Interviewer: The target is a YdhG-like domain-containing protein from Flavobacteriia: MANPKARNTVEYISFSPKWESHFNAIHKVLQNTELEETIKWGAPCYTFKGKNLIGMVGFKNHCAVWFHKGALLKDDNDILINAQPGKTQMLRQIRYTENETVDTQLLENYISETIENEKG

The starting binder is a nanobody, numbered sequentially along its chain: QVQLVESGGGPVEAGGSLRLSCAASGRTSSILAMAWFRQAPGKEREFLSVLVLETDSTSIADSVKGRFTMSRDPAKITVYLQMNGLKPEDTAVYYCAASRFGFLPLLPQEDLYDDWGQGTQVTVSS

Folding the sequences together gives this model.
Amino acid sequence: MANPKARNTVEYISFSPKWESHFNAIHKVLQNTELEETIKWGAPCYTFKGKNLIGMVGFKNHCAVWFHKGALLKDDNDILINAQPGKTQMLRQIRYTENETVDTQLLENYISETIENEKG
Amino acid sequence: QVQLVESGGGPVEAGGSLRLSCAASGRTSSILAMAWFRQAPGKEREFLSVLVLETDSTSIADSVKGRFTMSRDPAKITVYLQMNGLKPEDTAVYYCAASRFGFLPLLPQEDLYDDWGQGTQVTVSS
Repeated sequence: MANPKARNTVEYISFSPKWESHFNAIHKVLQNTELEETIKWGAPCYTFKGKNLIGMVGFKNHCAVWFHKGALLKDDNDILINAQPGKTQMLRQIRYTENETVDTQLLENYISETIENEKG
Repeated sequence: QVQLVESGGGPVEAGGSLRLSCAASGRTSSILAMAWFRQAPGKEREFLSVLVLETDSTSIADSVKGRFTMSRDPAKITVYLQMNGLKPEDTAVYYCAASRFGFLPLLPQEDLYDDWGQGTQVTVSS
């Protein structure tokens, strides 16, 4: 294989043992939604009616859930990060360090909100 | 394993130009993006530019916009940094980096890069 990339989220998680528990928790929340799972840009991406909406990815010192339209989220908990302030208008992310656990109820609330925004 | 080798650094007079090259070798099939960073003495490493290999899409830091241009060799995994109008404050070690992630809006983040070159010194004299 000239470019051995994960073909789906389960395979992606198996390639990322450092983040396995984080990714399993995130994936479980996303699996309970109407979003369609795919791999884009080398990472799991979740689409609504063919539109990119959410993704997850692991890095050296953190993992993240990104939201393509994150600026539309209320974010009452003030947890969203803009990686390029002044350059990215809509993109936001939630980051987790190795020592943090995924708050699945909080994540579910953010995911449900962004899905409802797409319907609206 | 991916190896990144920078070249093209060296001394240059202020106002001059240099072209840096970075060649990737080894298991390069997983590389989705390549980037340039620099680190001046006593400073933190600074993002300069990134290129997504599949699309040739680029992003460049405001501090060097208009003076630096990133490009690639379409035939191999090699990227270039063309540096024009060099100033003494451009004196730094310049690093090439590669990522297995290809979503451009997130790529100006240093910790997204799994593989790094050893760097090439650029010294700009007045």

Designer: All the structures and outcomes here are computed predictions, and none rests on an experimental measurement.

Interviewer: Will G102F, in the binder's CDR3 loop, let it engage the target more strongly?

Designer: No, far less strongly, by prediction. Binder Gly102 makes a backbone-to-backbone hydrogen bond with target Trp41, and with phenylalanine there, no reliable bound arrangement emerges. Glycine fits tight spaces and adopts backbone angles that other residues resist, either of which may matter for that bond. The starting design remains the current lead.

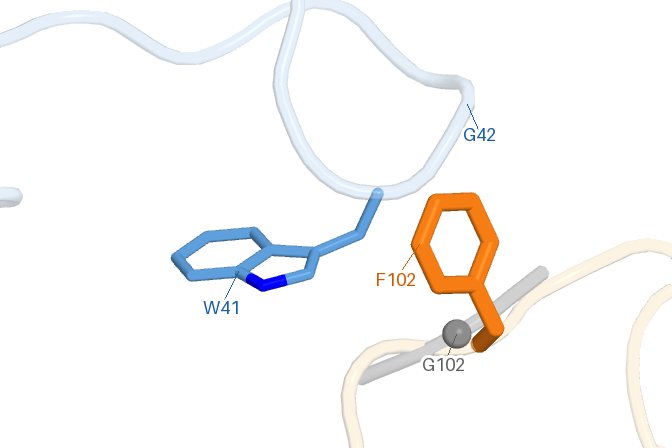
G102F is shown beside target Trp41 and Gly42, with the old side chain in gray, the new one in orange and target residues in blue. Each close-up shows one of several predicted models, with close polar atoms joined by dashes; the discussion ignores those that don't recur across predictions.

Interviewer: Does the F103I candidate, one position along, still hold onto the target as well as before?

Designer: No, it is predicted to hold on less well. Binder Phe103 rests against target Trp41, Trp66, His68 and Leu91. Isoleucine keeps the tryptophans and reaches Val57, but gives up His68 and Leu91. The binder also shifts: its Pro105 meets target Trp41 and His68, and its Gln109 hydrogen-bonds to Gln93, while its Phe101 leaves Trp41 and Ala43 and its framework Asp62 loses a salt bridge to Lys87. Isoleucine branches close to the backbone, a shape that may fit poorly here. Phe103 stays.

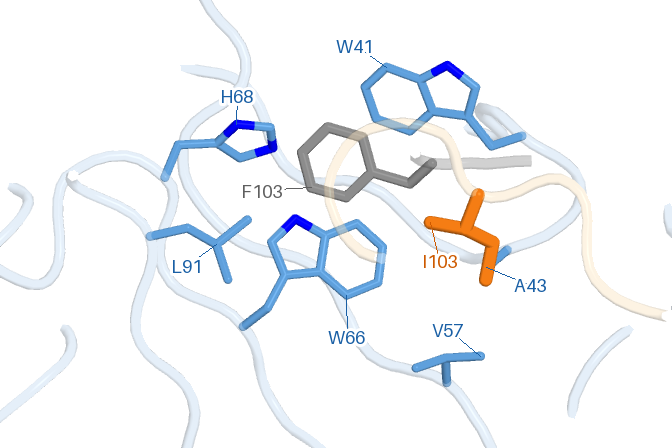
F103I is shown with target Trp41, Val57, Trp66, His68 and Leu91.

Interviewer: If we swap in L106D, also in CDR3, does the binder hold on any differently?

Designer: Yes, its modelled hold falls sharply. Binder Leu106 lies against target Trp66 and Leu91, whereas the aspartate candidate has no dependable placement. Burying a charge against those hydrophobic side chains probably costs too much, so the leucine is kept.

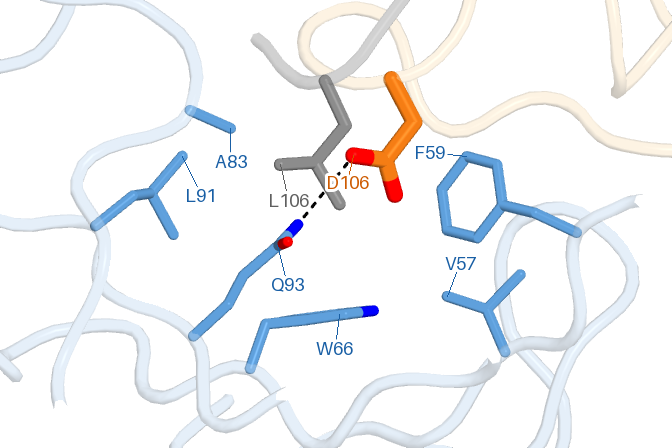
L106D is shown with target Phe59, Trp66, Leu91 and Gln93.

Interviewer: Would the CDR3 pair L106M and D111F be likely to compromise the binder's hold?

Designer: Yes, the predicted hold is weaker. Binder Met106 keeps the leucine's contacts with target Trp66 and Leu91 and adds Phe59. Binder Asp111 only grazes the target stretch from Phe59 to His62, while Phe111 settles against Phe59, His62 and Arg95. These added contacts don't explain the decline, and neither mutation can be blamed alone. Both are dropped.

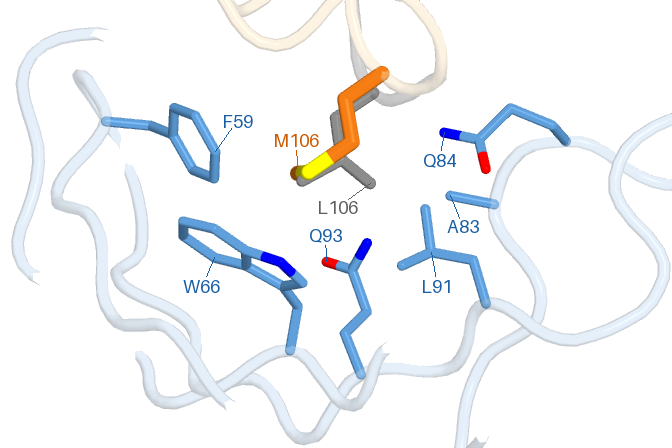
L106M is shown with target Phe59, Trp66 and Leu91.

Interviewer: Will S30Q in CDR1, together with G102I, make the binder engage more strongly?

Designer: No, it is expected to engage far less strongly. In the current lead, Ser30 merely brushes target Asn3, and Gly102 bonds to the backbone of target Trp41. The candidate yields no trustworthy complex and is set aside. Losing the glycine is the likelier cause, given G102F, though S30Q is not tested separately.

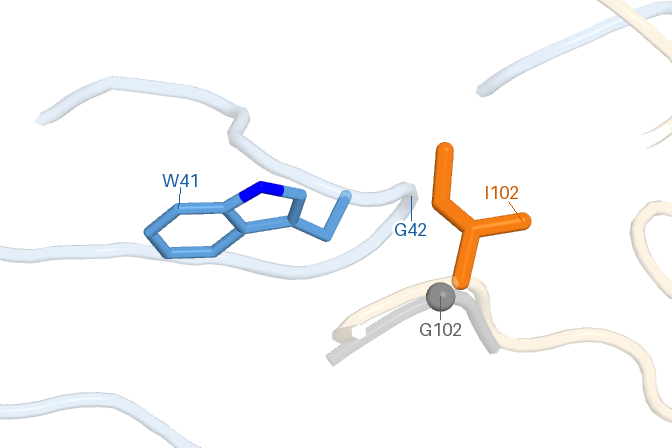
G102I is shown next to target Trp41 and Gly42.

Interviewer: With F101Y and P108S in CDR3, does the binder still hold on as well?

Designer: No, much less well in the prediction. Binder Phe101 nestles among target Trp41, Ala43, Val57 and Trp66, and binder Pro108 leans on target Gln84. After the mutations, the binder's position is uncertain. Tyrosine's hydroxyl may be unwelcome in that nonpolar pocket, or serine may loosen a loop that proline stiffens. Neither is carried forward.

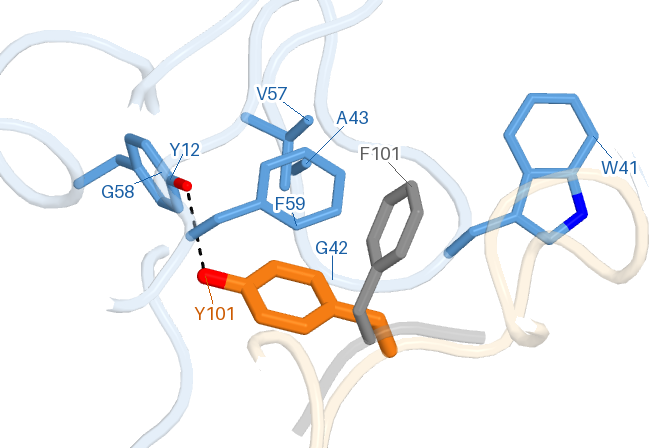
F101Y is shown with target Trp41, Ala43, Val57 and Phe59.

Interviewer: If we put L112G into CDR3, does the hold change?

Designer: Yes, the computed hold is far weaker. Binder Leu112 sits against target Phe59, and with glycine no convincing binding mode appears. Removing the side chain probably leaves that ring uncovered and makes the loop floppier. The current lead stands.

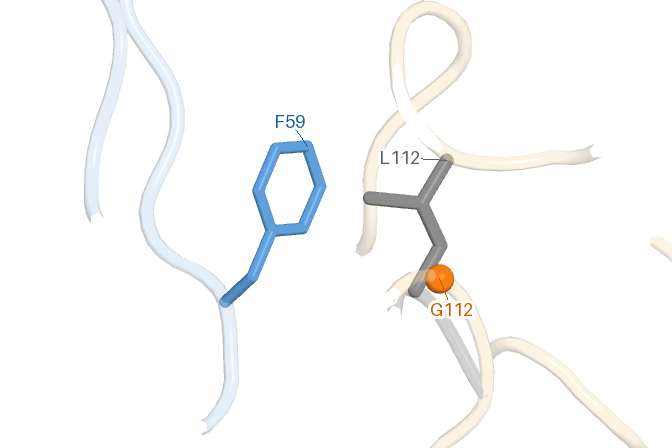
L112G is shown near target Phe59, with the candidate laid onto the earlier design's pose.

Interviewer: Would L104N, in the same loop, be likely to compromise the hold?

Designer: Yes, severely, according to the prediction. Binder Leu104 only skims target Gln84, yet the asparagine candidate cannot be placed with any assurance. The contacts don't account for this. The leucine may support the loop's own shape, and it stays.

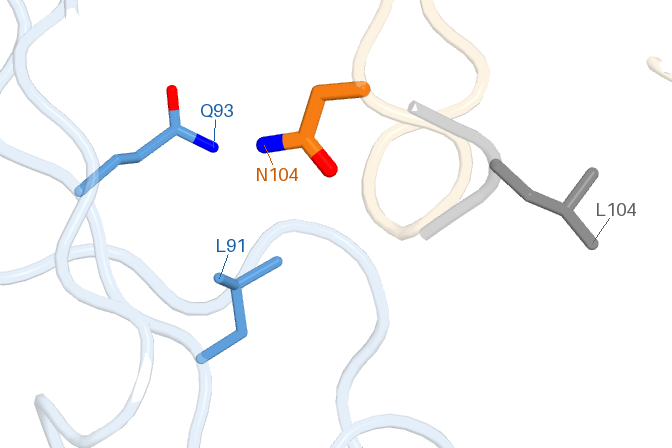
L104N is overlaid on the earlier design's pose, with target Leu91 and Gln93 drawn.

Interviewer: Will G102D with F103Y let the binder engage more strongly?

Designer: No, predicted engagement is far weaker. Binder Gly102 and Phe103 both meet target Trp41 in the current lead, but this candidate finds no reliable seat and is discarded. That again fits a need for glycine, although the new charge and the tyrosine hydroxyl could each contribute.

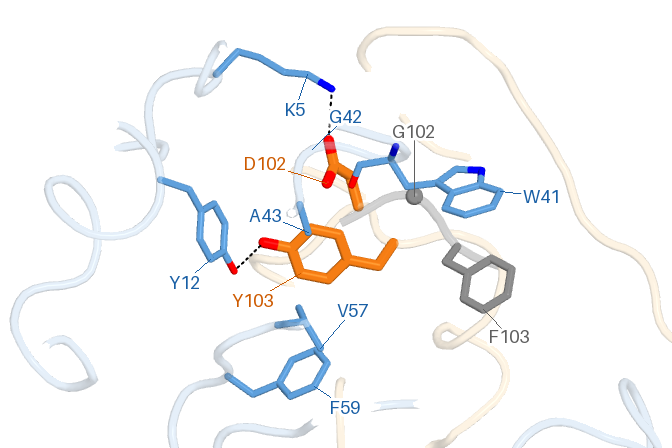
G102D and F103Y are shown with target Trp41, Gly42, Ala43 and Val57.

Interviewer: Does a candidate with P105E and L106Y in CDR3 hold on as well as the current lead?

Designer: No, it is modelled as holding on far less well. Binder Pro105 has a backbone hydrogen bond to target Gln84, and Leu106 covers target Trp66 and Leu91. With both replaced, there is no credible complex to inspect. Tyrosine may be too bulky for that spot, or the added charge may interfere. Neither mutation is kept.

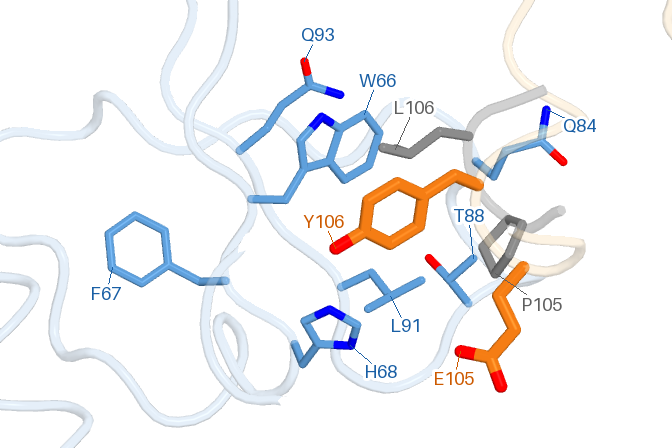
P105E and L106Y are shown with target Trp66, His68, Gln84 and Leu91.

Interviewer: If we swap in L32H in CDR1 and L112F in CDR3, does the binder hold on any differently?

Designer: Yes, it is predicted to hold on better. Binder Leu32 touches target Trp41, whereas His32 lies against Lys5 and Gly42. Binder Phe112 keeps the leucine's contact with target Phe59, now pairing aromatic side chains. Nearby, binder Asp111 gains a salt bridge to target Arg95, and binder Asp114 meets Phe59 and hydrogen-bonds to the Lys60 backbone, although binder Phe103 loses Trp66. The far end of CDR3 may be better seated, but the credit can't be assigned to either mutation. This candidate becomes the current lead.

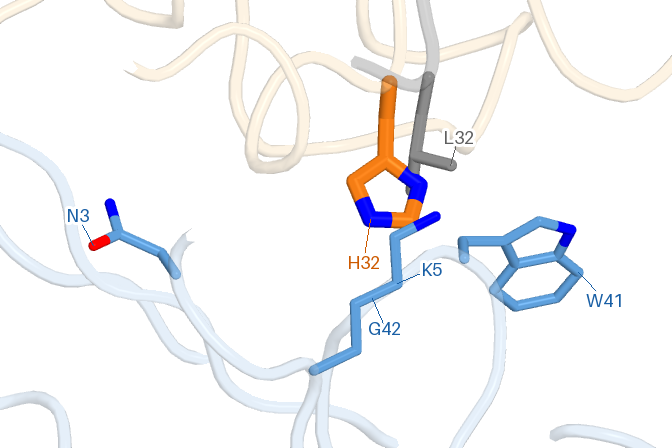
L32H is shown with target Asn3, Lys5, Trp41 and Gly42.

Interviewer: Would F103L, P105Q, P108Y and F112D, made together in CDR3, be likely to compromise that hold?

Designer: Unlikely; the hold is expected to tighten. Binder Leu103 keeps target Trp41, His68 and Leu91 and regains Trp66. Binder Gln105 trades the proline's backbone bond to target Gln84 for contact with Thr88 and Leu91, and the larger Tyr108 extends from target Gln84 to Lys87 and Thr88. Binder Asp112 still touches target Phe59 and takes over the Arg95 salt bridge from binder Asp111, while binder Leu106 picks up Gln93.

Leucine may fit the hydrophobic patch in a way isoleucine doesn't, but no mutation is isolated here. All four pass into the current lead.

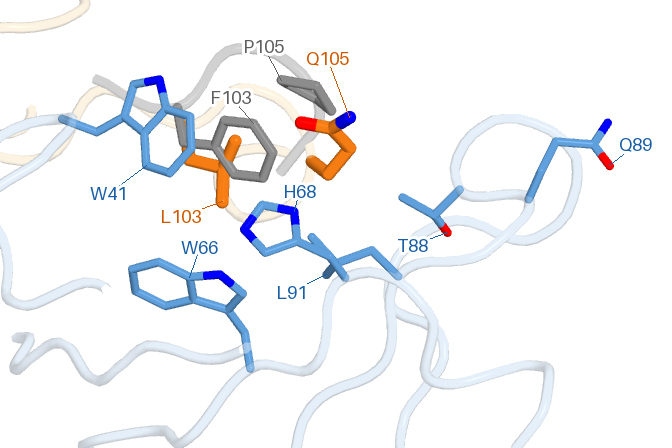
F103L and P105Q are shown with target Trp41, Trp66, His68, Thr88 and Leu91.

Interviewer: Will D111L let the binder engage the target more strongly?

Designer: Yes, more strongly, by prediction. Binder Asp111 makes only glancing contact with target Phe59, Asn61 and His62, while leucine presses against His62 and Arg95. A histidine ring and the hydrocarbon stem of arginine both offer surface to a nonpolar side chain, which apparently outweighs losing the salt bridge from binder Asp112 to Arg95. The earlier Phe111 reaches these residues too, but it comes with L106M in a different background, so it is no clean comparison. Leu111 joins the current lead.

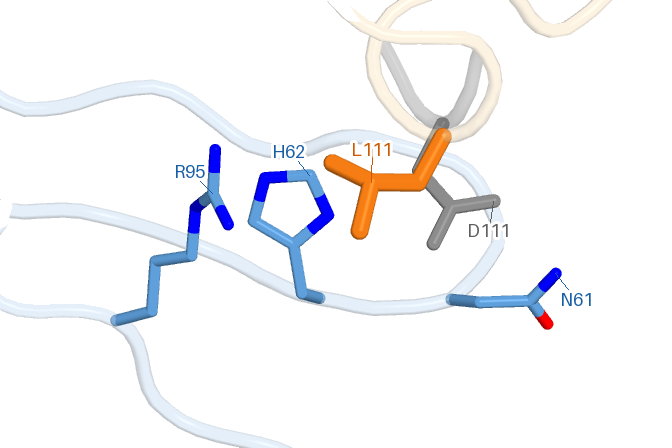
D111L is shown with target Asn61, His62 and Arg95.

Interviewer: Does the F101M candidate still hold onto the target as well as before?

Designer: No, its computed hold is weaker. Binder Phe101 now touches target Trp41, Ala43, Val57, Phe59 and Trp66, and methionine keeps all but Ala43. Binder Leu103 also loses target Leu91, and binder Leu106 loses Gln93. A flexible chain probably fills the pocket and braces the loop less well than a flat ring. Phe101 is retained.

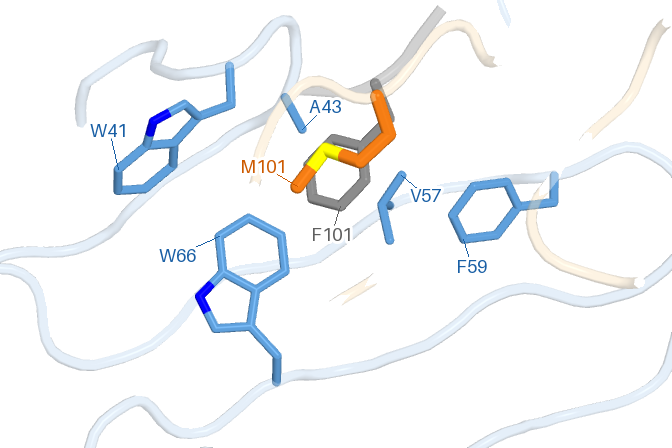
F101M is shown with target Trp41, Ala43, Val57, Phe59 and Trp66.

Interviewer: If we swap in F101W instead, is the hold any different?

Designer: Yes, the binder is predicted to lose much of its hold. Tryptophan keeps target Ala43, Val57, Phe59 and Trp66 but loses Trp41. Binder Leu103, Leu106 and Leu111 also part from target Leu91, Gln93 and Arg95, respectively. The larger ring system seems to unsettle packing along the loop, so the current lead is unchanged.

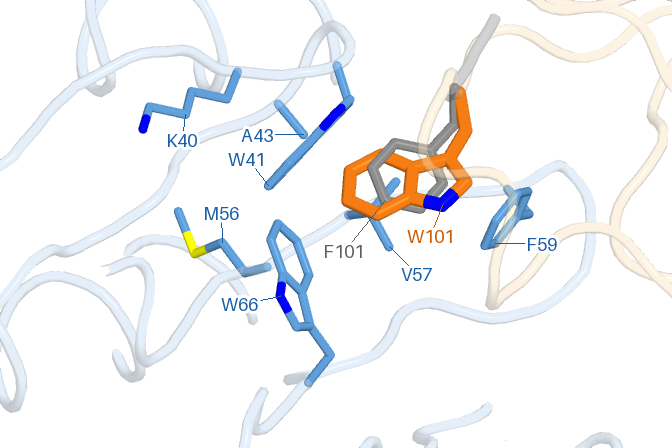
F101W is shown with target Trp41, Ala43, Val57, Phe59 and Trp66.

Interviewer: Which design comes out best overall?

Designer: The one carrying L32H, F103L, P105Q, P108Y, D111L and L112D relative to the start. It is predicted to bind far better than the starting nanobody, with a confidently modelled interface.

Its sequence is: QVQLVESGGGPVEAGGSLRLSCAASGRTSSIHAMAWFRQAPGKEREFLSVLVLETDSTSIADSVKGRFTMSRDPAKITVYLQMNGLKPEDTAVYYCAASRFGLLQLLYQELDYDDWGQGTQVTVSS

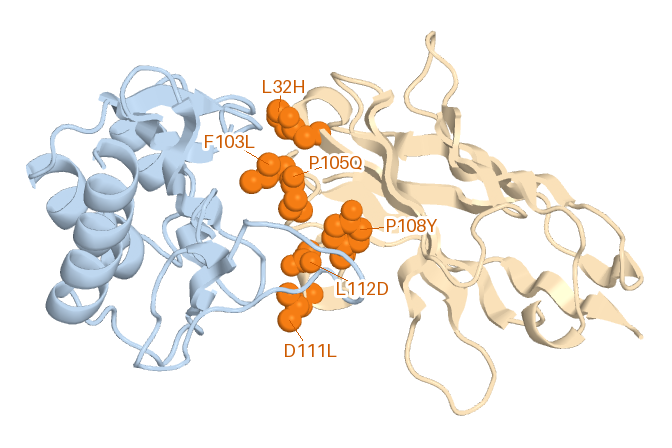
The whole final complex is shown with the target in pale blue, the binder in pale orange and the side chains that differ from the start as orange spheres.

Interviewer: What does this target want from a binder?

Designer: The predictions favor a CDR3 that lays well-fitted hydrophobic side chains over target Trp41, Val57, Phe59, Trp66 and Leu91. On the binder, that means phenylalanine at 101, glycine at 102 for the backbone bond to Trp41, leucine at 106, and leucine at 111 against target His62 and Arg95. Leu104 is favored too, despite its slight contact.

Around that core, binder Gln109 hydrogen-bonds to target Arg95, and binder Asp114 to the Lys60 backbone. In the final design, binder His32 and Leu103 both touch target Trp41, Gln105 meets target Leu91 and Tyr108 meets target Gln84, though these choices are supported only in combination. Binder position 112 accepts leucine, phenylalanine or aspartate in their respective backgrounds.

The predictions argue against replacing Gly102, putting methionine or tryptophan at 101 or isoleucine at 103, bringing asparagine to 104 or a negative charge to 106, and trimming 112 to glycine. They favor matching shape as well as hydrophobicity, since even one nonpolar residue in place of another can weaken the modelled interface.